The target is a YolD-like protein from Streptococcus.

Target sequence: MLIFSTDLAPVEKLHLLSQLYISQLKGCFVVKEKKQKTTIIGVVRELSPQTLSIRTNEEYRLIEVADILEIRLWEEGIYD

Starting binder sequence: SRALLGHTADSEYNPEELEATQERIRRASAELLRSRSASLRRRRQEFLSGVEADFGRLFEAALRTGDEAELRRRQAARMKRFADELDAIIAANQ

The two are predicted to dock like this:
Amino acid sequence: MLIFSTDLAPVEKLHLLSQLYISQLKGCFVVKEKKQKTTIIGVVRELSPQTLSIRTNEEYRLIEVADILEIRLWEEGIYD
Amino acid sequence: SRALLGHTADSEYNPEELEATQERIRRASAELLRSRSASLRRRRQEFLSGVEADFGRLFEAALRTGDEAELRRRQAARMKRFADELDAIIAANQ
Repeated sequence: MLIFSTDLAPVEKLHLLSQLYISQLKGCFVVKEKKQKTTIIGVVRELSPQTLSIRTNEEYRLIEVADILEIRLWEEGIYD
Repeated sequence: SRALLGHTADSEYNPEELEATQERIRRASAELLRSRSASLRRRRQEFLSGVEADFGRLFEAALRTGDEAELRRRQAARMKRFADELDAIIAANQ
């Protein structure tokens, strides 16, 4: 069952992030950066109530939970 | 190298051991996702709710103490146990 949310309360964000962190499955995260939205695809490697680190293909991204706008499970090859 | 930078941190958990555990979990999680079995899907969801509750308690304790090193240690230990539990679920379904 995929989890998709576009209007996240802080408790719901931590719930979804915990599921991705626990499963170590790749996630797709839309993050607010100043004036733009950025999509990050990677695995949650560290998780705290305020911040997380995501391992992408090339680097670690340090992100504030409050800046996350969308969280999805990344599905390689299922939809293309 | 990354091993040198993290060797003596406040963690009893080295990066190589953590990564191996995370890779075990990732493989098992992917196998469970590929299964189209409705019963396995339900069992996975019920199991994950309990694991989430365990991690939630770790977060609450860390907020009270402010001890991030202890949080990371307990998270790593719980992930290692989770990897074993996932493997058992997959084996039982075969």

Every structure and every shift in binding described here is a computational prediction, and none has been confirmed by measurement.

## Design 1: positions 52 and 82

The pair p.Glu52Leu/p.Phe82Leu is predicted to hurt binding. In the starting binder, Glu52 on helix 2 hydrogen-bonds to the target's His15 and lies against its Gln19 and Ile22. Binder Phe82, on helix 3, also rests on Ile22. The leucines remove a hydrogen-bonding group and an aromatic ring, but the variant has no reliable bound structure to show which matters. The starting binder remains the baseline.

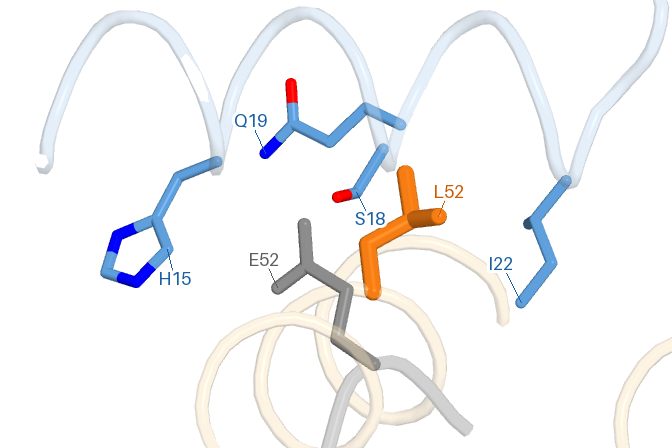
The change p.Glu52Leu near target His15, Ser18, Gln19 and Ile22, with the old side chain gray, the new one orange and target residues blue. Dashes in these pictures mark polar contacts in a single prediction; the text counts only contacts that most of the models share.

## Design 2: positions 26 and 48

The p.Arg26Phe/p.Leu48Phe form is expected to grip the target far less tightly. Binder Arg26, on helix 1, lies against the target's Gln24, while Leu48 on helix 2 only grazes target Ile22. Rigid rings may fit poorly here, although the model cannot place this variant with confidence. Neither change is kept.

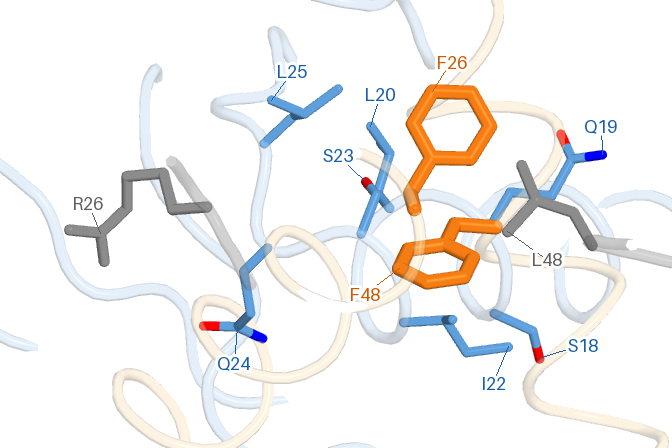
The changes p.Arg26Phe/p.Leu48Phe, laid onto the baseline's pose, near target Ile22, Ser23 and Gln24.

## Design 3: position 52

Adding p.Glu52Val should, by prediction, make binding much tighter. Valine gives up the glutamate's hydrogen bond to target His15 but packs against His15, Ser18 and Gln19. A compact, uncharged side chain plausibly sits close to this target helix without the cost of stripping water from a carboxylate. Leucine is also nonpolar, but it is longer and appears only alongside a second change.

Elsewhere, binder Leu48 settles onto target Ile22, binder Phe59 reaches target Leu14, and binder Arg44 hydrogen-bonds to target Ser23, while helix 1 loosens around target Ser23 and Gln24. This design becomes the baseline.

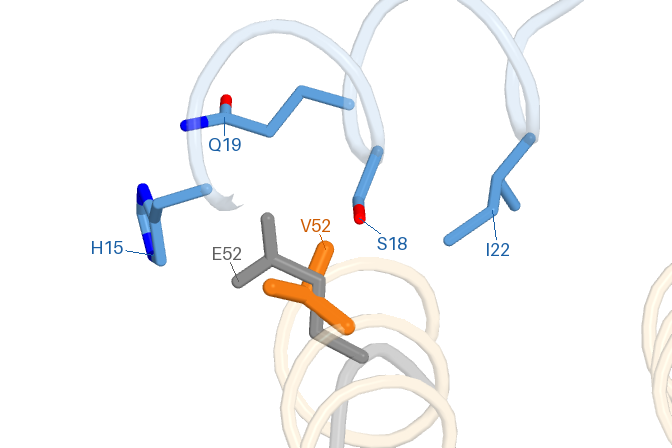
The change p.Glu52Val beside target His15, Ser18, Gln19 and Ile22.

## Design 4: positions 26 and 48

Per the model, p.Arg26His/p.Leu48Tyr moves binding downward from the new baseline. Binder His26 hydrogen-bonds to the backbone of target Gln24, which the arginine only brushes. Binder Tyr48 keeps the leucine's contact with target Ile22 and extends to Ser23. Helix 1 regains contacts, though binder Arg44 loses its hydrogen bond. These mostly added contacts do not explain the decline, and the pair is dropped.

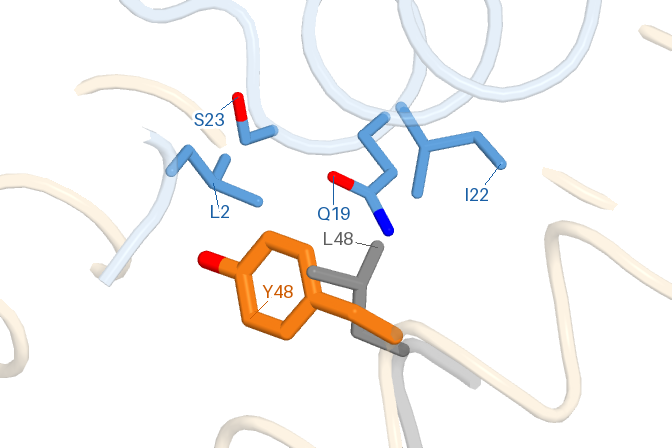
The change p.Leu48Tyr near target Gln19, Ile22 and Ser23.

## Design 5: positions 13 and 55

In the prediction, p.Tyr13Arg/p.Phe55Met seems to hurt binding. Binder Tyr13, in a loop, skims the target's Glu46, and arginine finds no lasting partner despite that nearby negative charge. On helix 2, Met55 touches target Tyr21 and Ile22 as the phenylalanine does, but a flexible chain may cover them less well than a flat ring. The baseline stands.

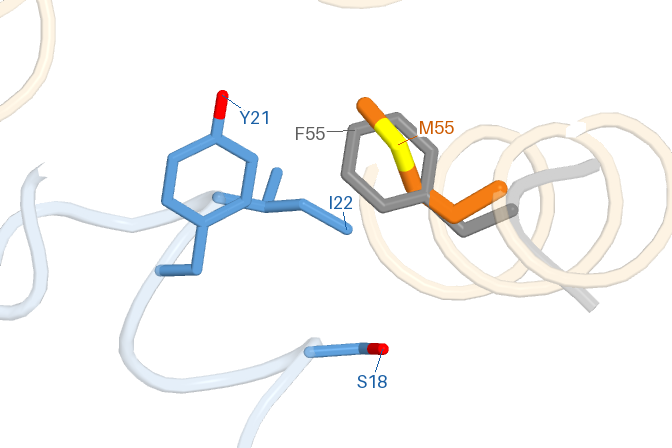
The change p.Phe55Met beside target Ser18, Tyr21 and Ile22.

## Design 6: position 59

The p.Phe59Trp form is modelled as holding the target much more loosely. Binder Phe59, on helix 2, spans the target's Leu14, Leu47, Ser48 and Pro49. Tryptophan keeps Ser48 and Pro49 but loses both leucines. Binder Leu63 and Leu71 also come away from target Pro49 and Ser48, respectively. The larger ring probably cannot seat itself in this hydrophobic site, so Phe59 stays.

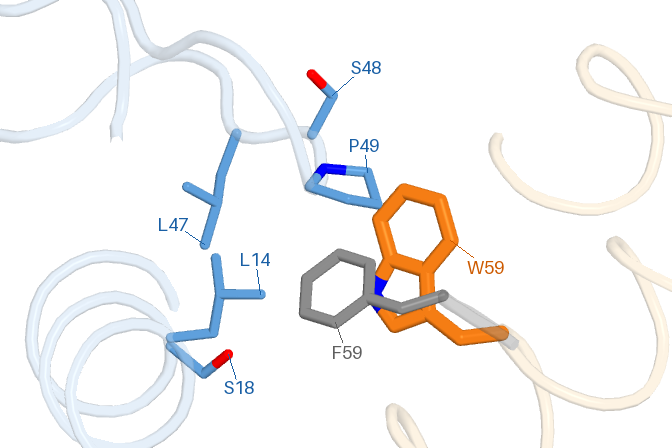
The change p.Phe59Trp among target Leu14, Leu47, Ser48 and Pro49.

## Design 7: positions 55 and 59

Introducing p.Phe55Leu/p.Phe59Leu is expected to make binding far weaker. Binder Leu55 still meets target Tyr21 and Ile22, and binder Leu59 keeps target Leu47, Ser48 and Pro49 but falls short of Leu14. Smaller side chains likely fill the space less completely, though the loss cannot be divided between them. Both phenylalanines are retained.

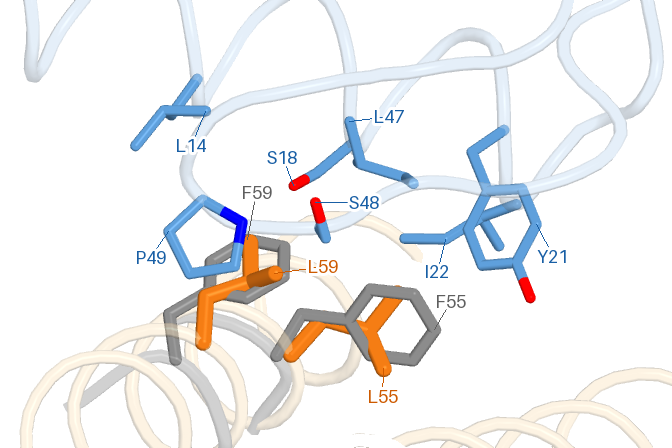
The changes p.Phe55Leu/p.Phe59Leu near target Leu14, Tyr21, Ile22, Leu47 and Pro49.

## Design 8: positions 26 and 82

With p.Arg26Leu/p.Phe82Met, computed binding falls sharply. In the baseline, binder Arg26 lightly touches target Ser23 and Gln24, and binder Phe82 rests on target Ile22. The pair removes a charge and a ring, and no trustworthy bound arrangement emerges to separate their effects. The baseline is unchanged.

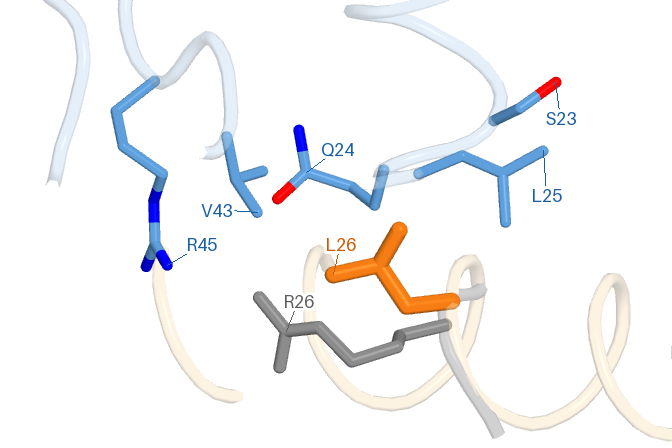
The change p.Arg26Leu, laid onto the baseline's pose, near target Ser23, Gln24 and Leu25.

## Design 9: position 55

On its own, p.Phe55Met is predicted to harm binding. Methionine again touches target Tyr21 and Ile22, and binder Arg44 loses its hydrogen bond to target Ser23. This change alone therefore suffices for a decline like that of design 5. With the packing partners unchanged, the phenyl ring's shape and rigidity may be what counts. Phe55 stays.

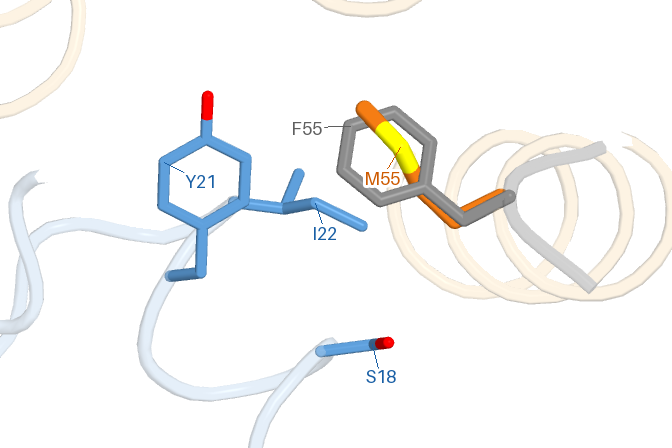
The change p.Phe55Met, made alone, beside target Ser18, Tyr21 and Ile22.

## Design 10: position 63

The p.Leu63Phe form is predicted to grip far less tightly. Binder Leu63, on helix 2, packs against Pro49 in a target loop. Phenylalanine loses that contact and merely grazes target Gln50, which suggests that the ring does not fit where leucine does. Binder Phe55 gains a contact with target Ser18, evidently too little to compensate, and the change is discarded.

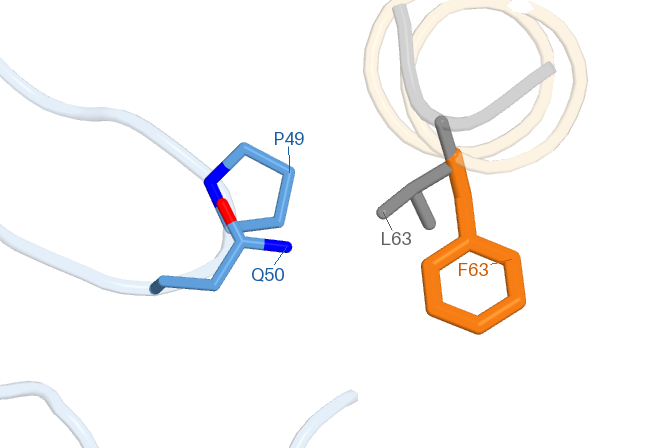
The change p.Leu63Phe beside target Pro49 and Gln50.

## Design 11: position 55

According to the model, p.Phe55Trp should weaken binding greatly. Tryptophan keeps target Tyr21 and Ile22 and adds Ser18, but binder Val52 loses Ser18 and binder Leu48 loses Ile22. The bigger ring appears to gain ground at its neighbours' expense. Together with the methionine and leucine variants, this points to a site sized for phenylalanine, which is kept.

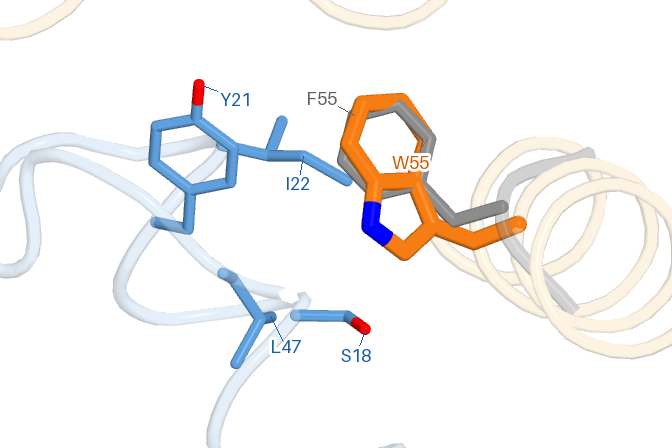
The change p.Phe55Trp among target Ser18, Tyr21, Ile22 and Leu47.

## Design 12: positions 22 and 82

Modelled binding moves downward after p.Gln22Trp/p.Phe82Trp. Binder Gln22, on helix 1, lies against target Gln24 and hydrogen-bonds to target Arg45, whereas tryptophan touches both without that bond. Binder Trp82 adds target Tyr21 to its contact with Ile22, while binder Val52 slips off target Ser18. Either the lost bond or crowding could be responsible, and neither change is carried forward.

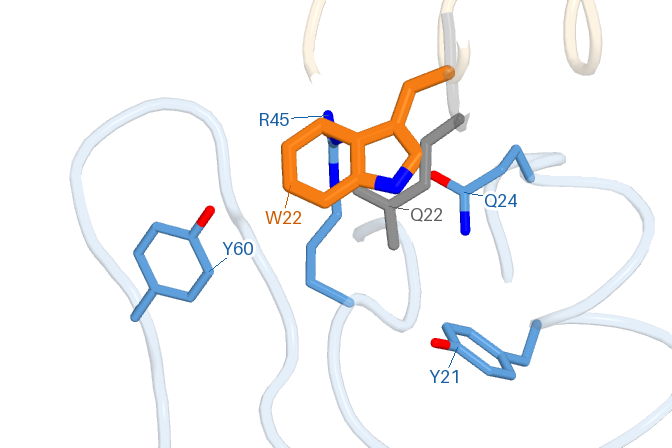
The change p.Gln22Trp near target Tyr21, Gln24 and Arg45.

## Design 13: positions 30 and 43

The pair p.Ala30Leu/p.Arg43Ala is predicted to help binding. Binder Ala30, on helix 1, has no lasting target contact, but leucine reaches the target's Leu25 and Glu75. Position 43, on helix 2, makes no steady contact before or after. Binder Ile25 regains target Gln24, and binder Arg26 hydrogen-bonds to that residue's backbone, although it also nears the like-charged target Lys26.

The added hydrophobic packing is a plausible cause, but neither change is tested alone. Binder Arg44 loses its hydrogen bond here too, so that bond seems dispensable. This design becomes the baseline, carrying Val52, Leu30 and Ala43.

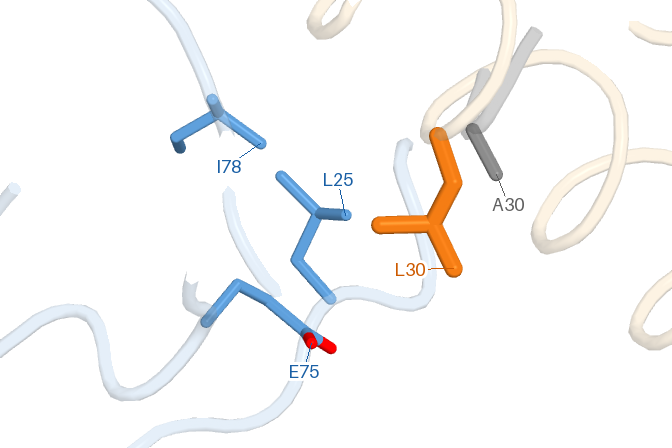
The change p.Ala30Leu beside target Leu25, Glu75 and Ile78.

## Design 14: positions 48 and 71

The p.Leu48Asp/p.Leu71Ile form is computed to hold the target far less firmly. Binder Asp48 scarcely reaches target Ile22, on which the leucine packs. On helix 3, Ile71 trades packing on target Ser48 for a glancing contact with Leu47. The binder shifts on the target, and its Gln22 and Arg26 lose their hydrogen bonds to the target backbone. A charge beside nonpolar Ile22 is a likely liability, though Ile71 may contribute. Both leucines stay.

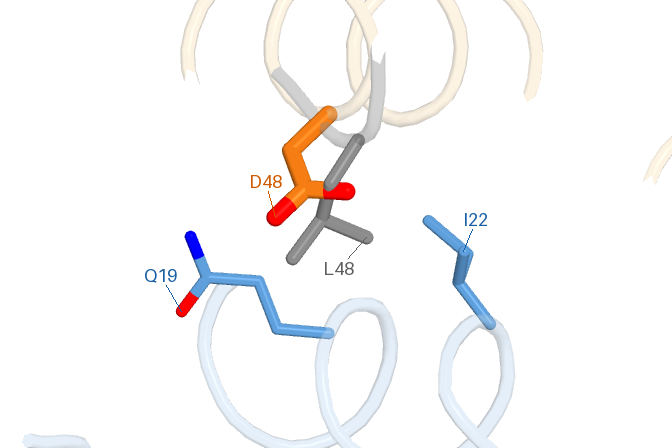
The change p.Leu48Asp near target Gln19 and Ile22.

## Design 15: positions 19 and 25

Adding p.Glu19Arg/p.Ile25Met is expected to make binding weaker. Both positions lie on helix 1. Binder Glu19 brushes target Arg45, while arginine brings a like charge and makes no steady contact. Binder Met25 keeps target Ser23 and Gln24 and adds Ile22. However, binder Gln22 loses its hydrogen bond to the Arg45 backbone, and binder Leu33 loses both target Leu25 and its backbone hydrogen bond with target Tyr79. Helix 1 seems less well seated, and the baseline holds.

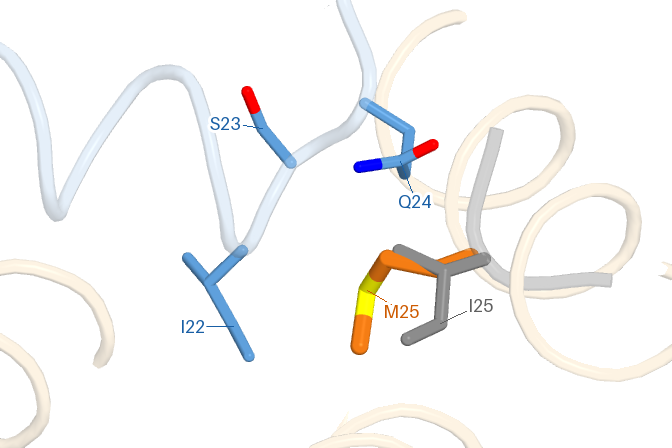
The change p.Ile25Met beside target Ile22, Ser23 and Gln24.

## Design 16: position 25

Per the model, p.Ile25Thr sends binding steeply downward. Binder Ile25 packs on target Ser23 and Gln24. Threonine is similarly branched but smaller and polar, and the variant has no dependable bound structure. Isoleucine's nonpolar bulk may help hold helix 1 in place, and it is retained.

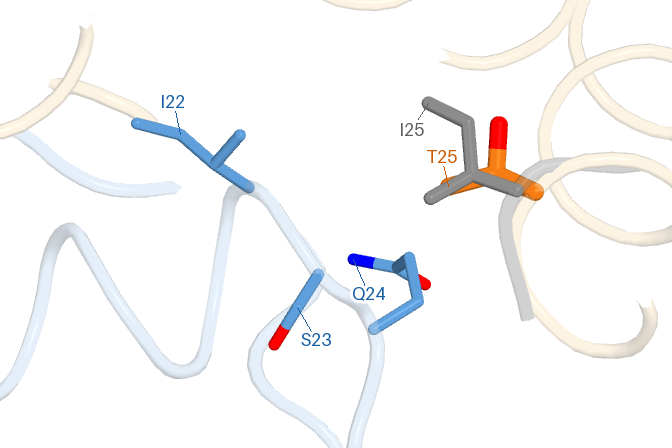
The change p.Ile25Thr, laid onto the baseline's pose, near target Ile22, Ser23 and Gln24.

## What the predictions favor

The best binder is design 13, carrying p.Ala30Leu/p.Arg43Ala/p.Glu52Val. Its interface is modelled with confidence, and it is predicted to bind far better than the starting binder.

Final binder sequence: SRALLGHTADSEYNPEELEATQERIRRASLELLRSRSASLRRARQEFLSGVVADFGRLFEAALRTGDEAELRRRQAARMKRFADELDAIIAANQ

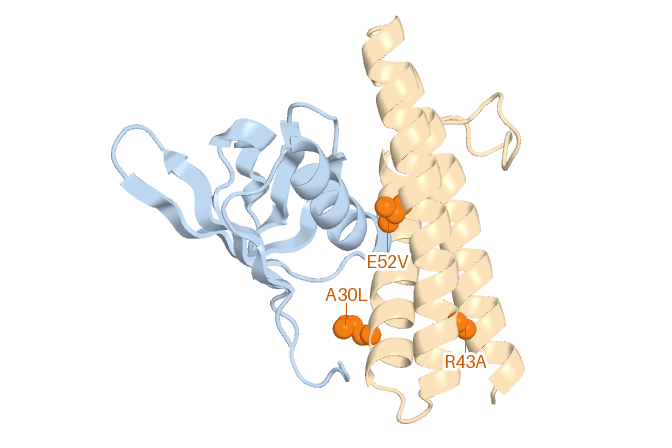
The final complex, with the target pale blue, the binder pale orange and the side chains that differ from the start shown as orange spheres.

The predictions favor close-fitting nonpolar side chains along the target helix from Leu14 to Ile22. Binder Leu48, Val51, Val52, Phe55, Met79 and Phe82 surround target Ile22, and compact valine at position 52 gives the clearest gain. Phenylalanine is preferred at 55, against target Tyr21, and at 59, between target Leu14 and the stretch from Leu47 to Pro49. Leucine suits position 63, against target Pro49.

On helix 1, the favored arrangement has isoleucine at 25 and leucines at 30 and 33, the latter two against target Leu25. Polar residues complete the fit: binder Gln22, Arg26 and Gln75 hydrogen-bond to the target backbone, and Arg26 forms a salt bridge with target Glu75.

The predictions argue against tryptophan at 55 or 59, methionine at 55, phenylalanine at 63 and threonine at 25. Replacements at 22, 26, 48 and 82 also fare poorly, but only in pairs, so those warnings are less certain. Against this target, a side chain that fits without displacing its neighbours is favored over one that simply touches more.